Recognition of a nucleotidyl transferase domain protein by a helical minibinder

The starting design was a three-helix minibinder of 63 residues, set against a polymerase nucleotidyl transferase domain-containing protein. All structures and effects on binding were computed rather than measured.

Target sequence: MGKTKTALDKEQVVRRTVERLREKIRVQEVILFGSRARGEGDEWSDLDLAVISPDFARMSHRRVMDLLVDVALAVDSSVEIRPYTPQDLKEARPTNFLGHIVAEGKVVYKDGRFRLAVRRSDRYEPAGR

Starting binder sequence: MSEEEIYREEALQILLQRALKKAKINGSDDLKELAVAFAEEAAKEGVTEKEVEQYFEYYKNNQ

The two are predicted to dock like this:
Amino acid sequence: MGKTKTALDKEQVVRRTVERLREKIRVQEVILFGSRARGEGDEWSDLDLAVISPDFARMSHRRVMDLLVDVALAVDSSVEIRPYTPQDLKEARPTNFLGHIVAEGKVVYKDGRFRLAVRRSDRYEPAGR
Amino acid sequence: MSEEEIYREEALQILLQRALKKAKINGSDDLKELAVAFAEEAAKEGVTEKEVEQYFEYYKNNQ
């Protein structure tokens, strides 16, 4: 009964999103952020993903928007994808949106590997260890 | 600059994606229909007509 939460759906949506994107572009890294990254979202909340790809640098804005929308519609229309390049990631700072995403988000895919079951923040360690 | 100001352009991008989703569901490639859908999405979020018009011109010009 109460086990039909979106957690399993979230992992499947992330996996399907990356798989669909990889049909068209190289996917270097995906970061989950927003309320669902903090465990605060419900089934009506958007699934916010930042996607890092070098291929966005050689695509027009319209081609990027069309690709992202096509992927979302094929997987789950609640998926909202923000496109960034590796250069954007290098230039990320607390004063821009990607810097905020990097600081507060969870890396869920990187360098060909999914990271879907993070038990705690990679940046946090218990004292004395 | 406040975090809300930093995020405004990101909000416009997402609102446009939502409008594009609706347009594609309806089978429309018409830019006029897209502009209307974008304005409807933006109105729900309290975005001004000026901001909508400026961002949509940017989108049109980056073919």

The binder's first helix supplied most of the interface. Its early turns lay against the target's Phe97, its middle passed Glu80 and Arg82 on a target strand, and its later turns covered Met65, Val69 and Leu73 on a target helix. The binder's third helix and tail met the target around His61 and Arg62. Each mutant was made from, and compared with, the best design so far, here called the template.

The first mutant combined Y7L, E10D and Q17R, which greatly reduced predicted binding. Leu7 kept contact with the target's Phe97 but lost the tyrosine's hydrogen bond to His100, and the shorter Asp10 no longer bonded to target Tyr84. Arg17 retained a hydrogen bond to the backbone of target Ile81, but brought positive charge close to Arg82. Lost bonds and repulsion may both have contributed.

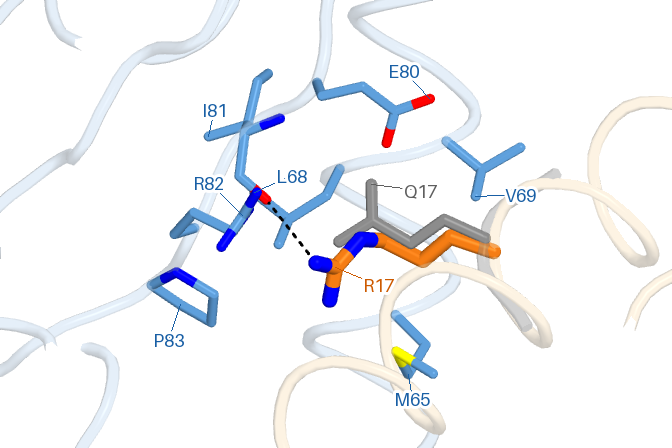
Q17R is shown near target Met65, Ile81 and Arg82, with the old side chain gray, the new one orange and target residues blue. Throughout, dashed lines are the polar contacts of just the one model drawn; some don't hold up in repeat predictions, and the text doesn't count them.

By the model's reckoning, the K60I mutant was as good a binder as the template. Lysine and isoleucine alike only grazed the target's Arg62, and the substitution was not kept.

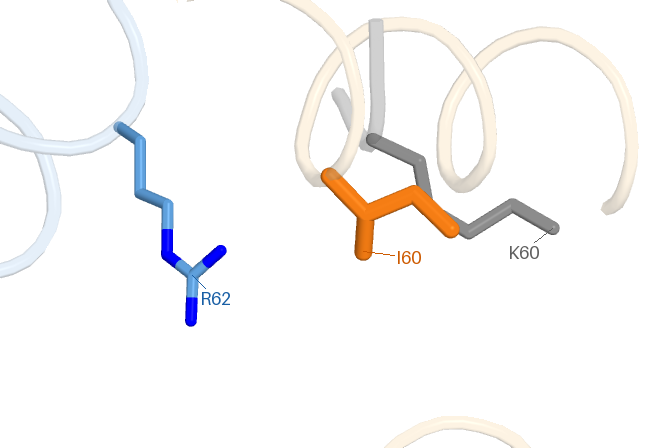
K60I is shown beside target Arg62.

For the mutant carrying E4K, E10W and F38Y, predicted binding deteriorated. Binder positions 4 and 38 made no lasting contact with the target before or after. Trp10 lay against the target's Arg82 and Phe97 and formed a backbone hydrogen bond with Arg82, but the glutamate's bond to Tyr84 was gone. That loss was a plausible cause, although it was not isolated.

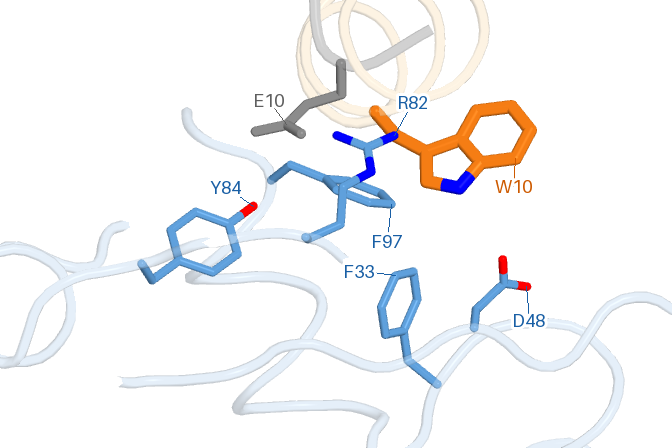
E10W is shown among target Phe33, Asp48, Arg82, Tyr84 and Phe97.

Where K21G was made, the computed affinity slipped. Lys21 had stretched across the target's Val69 and Leu73 to hydrogen-bond with the backbone of Ser77 and Val79, whereas glycine scarcely reached the surface. Lysine seemed suited to both tasks, having a hydrocarbon stem and a polar tip. Glycine may also have loosened the helix.

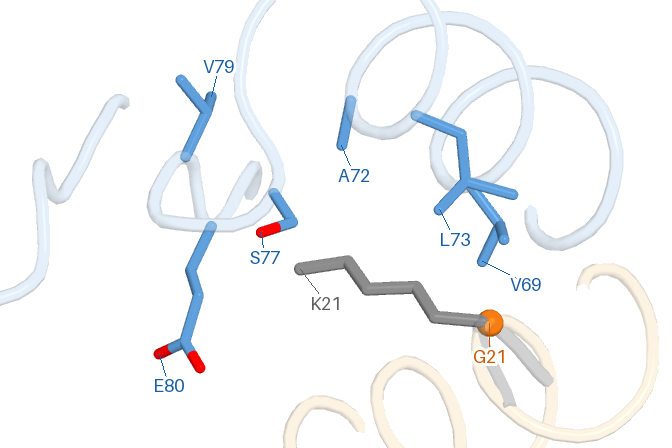
K21G is shown with target Val69, Leu73, Ser77 and Val79.

Introducing Q13F, Q17R and K21Y was predicted to lower binding sharply. Phe13 extended its contacts from the target's Met65 to His61, Leu68 and Pro83. Arg17 exchanged the bond to the backbone of target Ile81 for a salt bridge with Glu80, while Tyr21 covered the target helix but gave up the bonds to Ser77 and Val79. The added packing apparently could not replace those bonds. Q17R had now appeared in two large losses, though never alone.

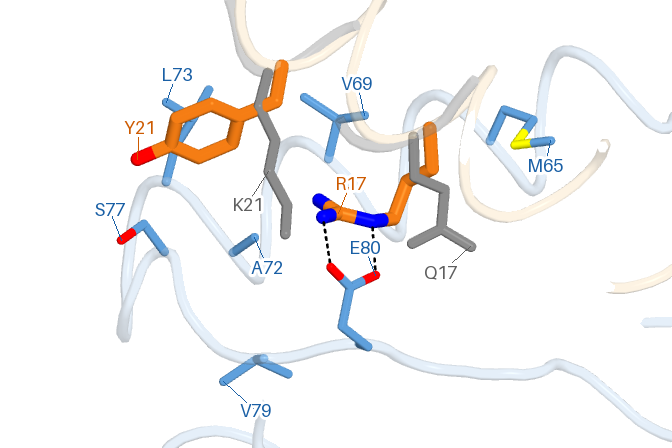
K21Y and Q17R are shown with target Met65, Val69, Leu73, Ser77 and Glu80.

The L20I substitution did essentially nothing to modelled binding. Ile20 touched the target's Val69 but no longer Met65, while the binder's Gln17 gained contact with target Leu68. The template stood.

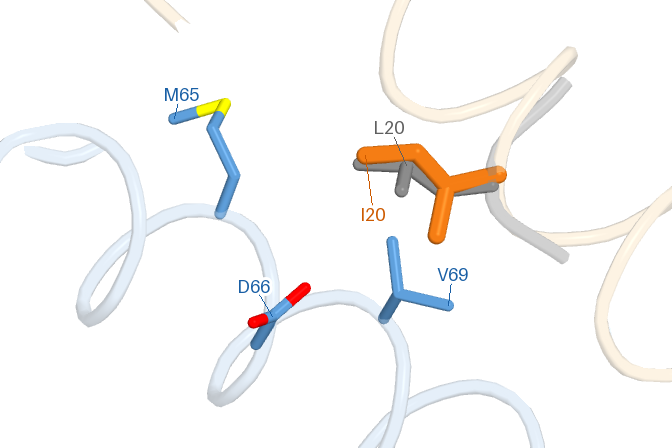
L20I is shown beside target Met65, Asp66 and Val69.

The Y55F mutant was predicted to bind as well as the template. Without the hydroxyl, the hydrogen bond to the target's His61 gave way to packing against the same residue, which may have compensated. Tyrosine was retained.

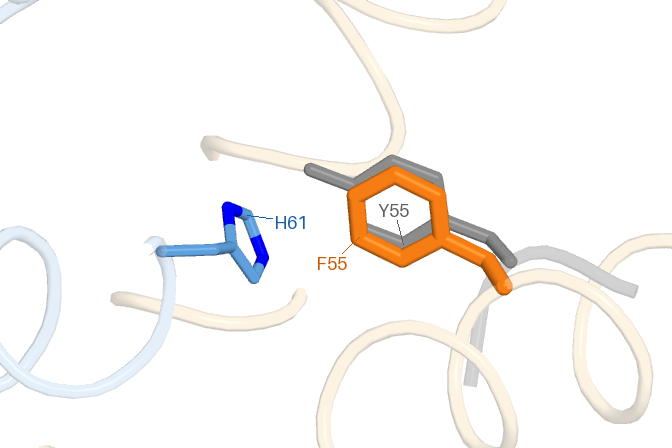
Y55F is shown beside target His61.

For the Y7H mutant, predicted binding persisted about unchanged. His7 stayed against the target's Phe97 and let go of His100, suggesting that loss of this bond had not by itself caused the earlier decline involving Y7L. The starting design remained the template.

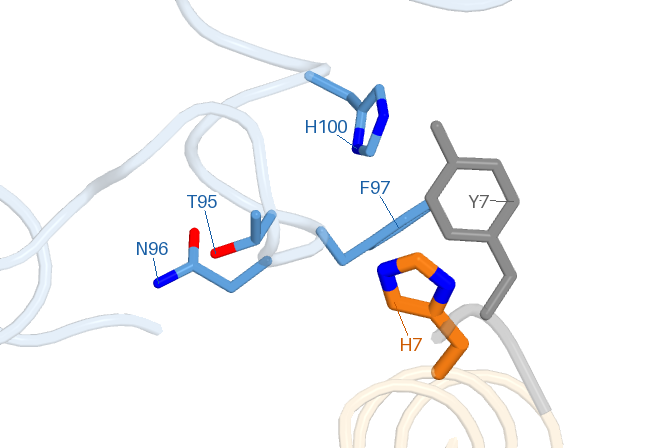
Y7H is shown with target Thr95, Asn96, Phe97 and His100.

With A23I, the computed affinity climbed, and this mutant became the template. Neither alanine nor isoleucine at this position in the first helix made steady contact with the target, so the contacts did not explain the gain. Better packing within the binder was one possibility.

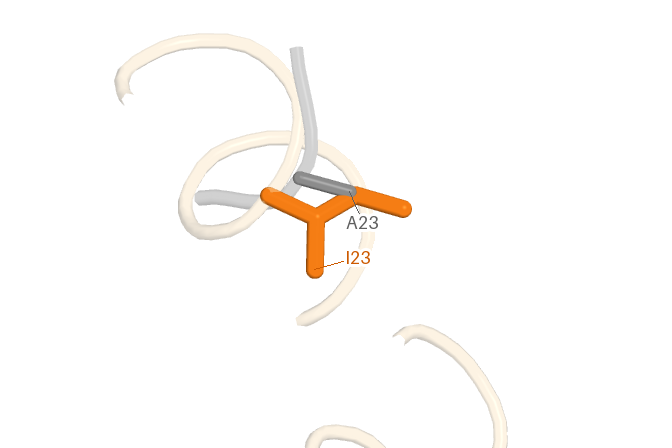
A23I is shown with no target residue near enough to be drawn.

Introducing Y55F into the new template lowered predicted binding. This time Phe55 lost the hydrogen bond to the target's His61 without settling against it. The backbone bond between binder Asn62 and target Arg62 also disappeared, as did the contact of binder Lys24 with target Val69. A substitution tolerated in one background thus carried a cost in a nearly identical one.

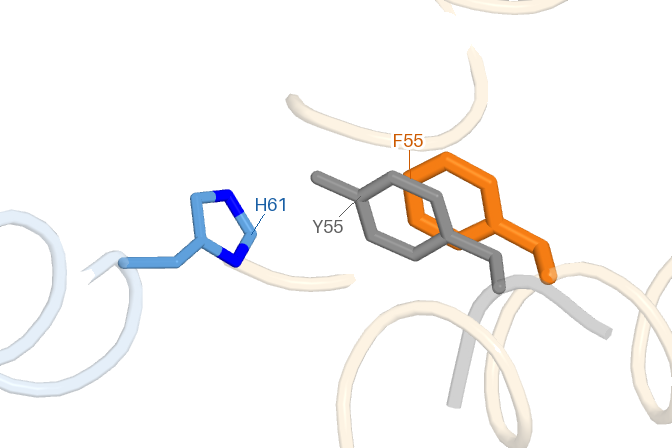
Y55F, made in the Ile23 background, is shown beside target His61.

The combined effect of I6D, L20M and Y58F was to improve modelled binding, and all three were carried forward. Asp6 kept contact with the target's Asn96 and added a hydrogen bond to the backbone of Phe97. The longer, flexible Met20 reached target Asp66 as well as Met65 and Val69, while Phe58 rested on target His61 as the tyrosine had. The binder's Leu16 and Arg18 also gained packing on target Met65 and Glu80, respectively. The new bond and broader packing may both have helped, but no single substitution could be credited.

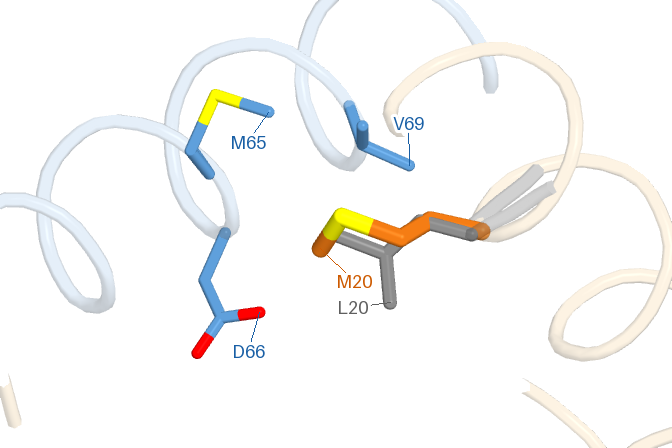
L20M is shown with target Met65, Asp66 and Val69.

By the model's reckoning, the I14S mutant was a far weaker binder than the template. Ile14 had lain against the target's Glu80 and Arg82, whose charged ends sit on hydrocarbon stems. The mutant could not be placed reliably on the target, so its contacts were unknown. A small polar serine presumably could not supply the nonpolar support needed in the middle of the interface.

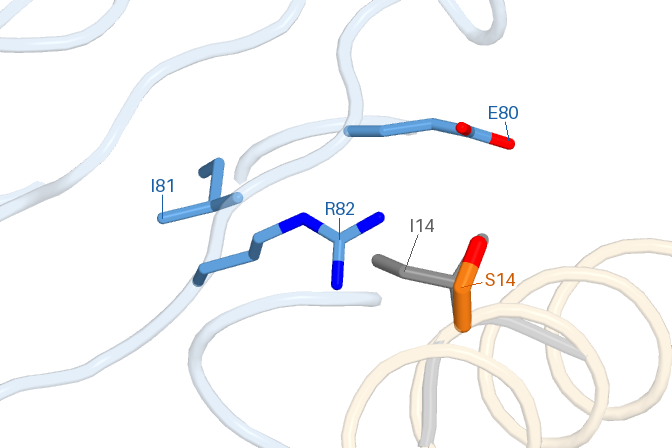
I14S is shown laid onto the template's pose, beside target Glu80, Ile81 and Arg82.

For the Y59W mutant, computed binding stayed much the same. Tryptophan covered the target's His61, Arg62 and Met65 as tyrosine had. The binder's Asn62 gained contact with target His61, while Gln13, Gln17 and Met20 in its first helix lost some packing. The substitution was not adopted.

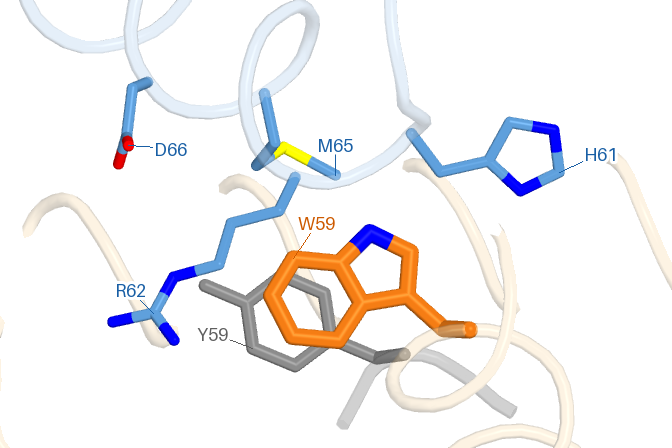
Y59W is shown with target His61, Arg62, Met65 and Asp66.

Where E3D, E10Q and Y59W were made together, predicted affinity was preserved, and the template stood. Glu3 had simply touched the target's Thr95, whereas Asp3 hydrogen-bonded to it and formed a salt bridge with Arg93. Gln10 lost the salt bridge and backbone bond that Glu10 by now made with target Arg82, but kept the bond to Tyr84. Trp59 retained the tyrosine's partners. Gains and losses may have cancelled, or each may have been small.

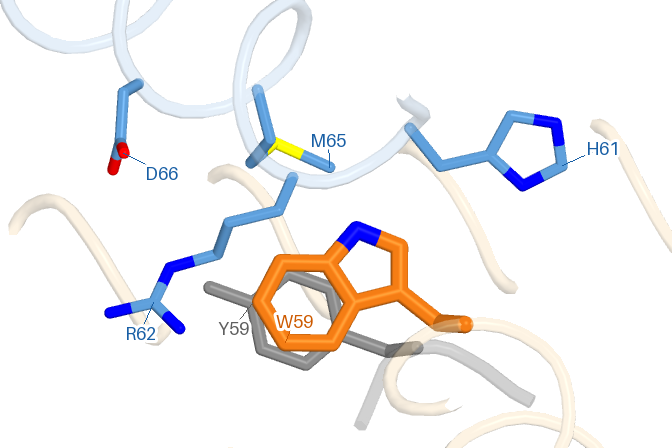
Y59W in this triple mutant is shown with target His61, Arg62, Met65 and Asp66.

Introducing E9F, E10Q and Y59W left modelled binding intact, and none was kept. Phe9 reached the target's His61, where the glutamate had made no steady contact, while Trp59 touched only target Arg62 and Met65. Gln10 again held target Tyr84 without bridging to Arg82, which suggested that hydrogen bonding mattered more here than charge.

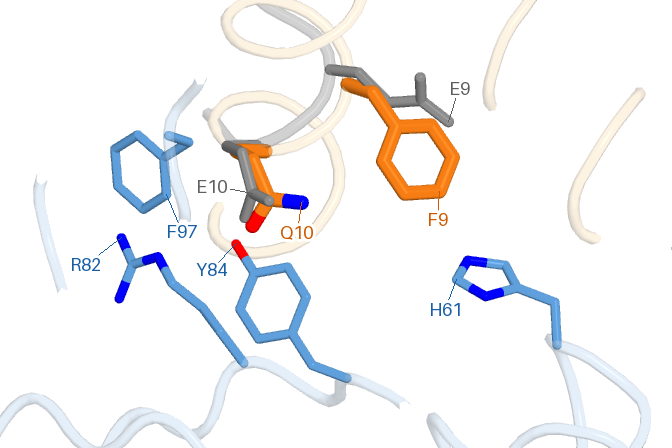
E10Q and E9F are shown with target His61, Arg82, Tyr84 and Phe97.

Together, A11N, K24I and K60V made essentially no difference to predicted binding and were not retained. Asn11 merely brushed the target's Arg82, and Val60 kept the backbone bond to target Arg62 seen in the template. Ile24 stayed on target Leu73 but lost the salt bridges to Asp66 and Asp70. Those bridges were either of little value or offset, perhaps by a new hydrogen bond from binder Tyr59 to target Asp66.

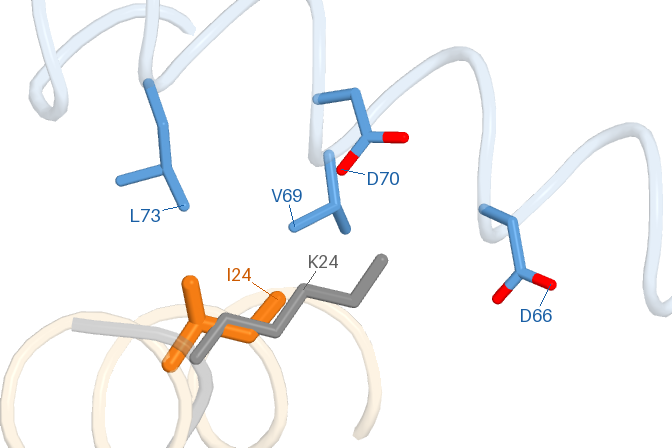
K24I is shown with target Asp66, Val69, Asp70 and Leu73.

The best design overall carried I6D, L20M, A23I and Y58F. It was predicted to bind far better than the starting design, with a confidently modelled interface.

Final binder sequence: MSEEEDYREEALQILLQRAMKKIKINGSDDLKELAVAFAEEAAKEGVTEKEVEQYFEFYKNNQ

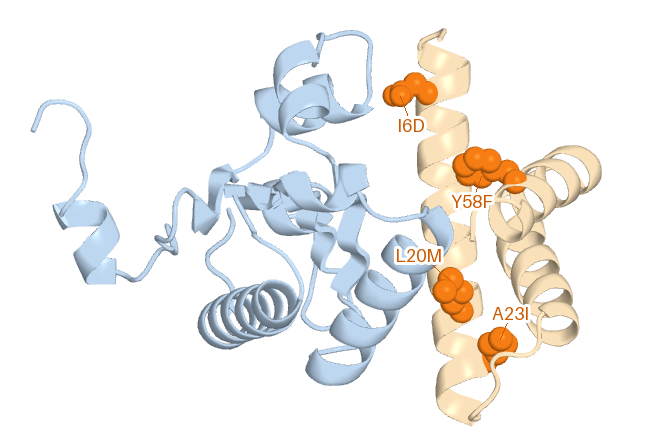
The final complex is shown with the target pale blue, the binder pale orange and the side chains of I6D, L20M, A23I and Y58F as orange spheres.

Against this target, the predictions favored a first helix that combined nonpolar packing with hydrogen bonds to the target's backbone. The clearest preferences were for the binder's hydrophobic Ile14 over the target strand and its long, hydrogen-bonding Lys21. Combined substitutions pointed, less firmly, to a neutral glutamine at binder position 17 and to glutamate or glutamine at 10, able to bond to target Tyr84. Isoleucine was favored at binder position 23 despite making no steady contact, and Asp6, Met20 and Phe58 were favored as a set.

Aromatic residues at binder positions 55, 58 and 59 suited the patch around target His61, with the Tyr55 hydroxyl best retained, while binder positions 7, 24 and 60 tolerated some change. The predictions argued against serine at 14 and glycine at 21 and, with less certainty, against arginine at 17 and aspartate or tryptophan at 10.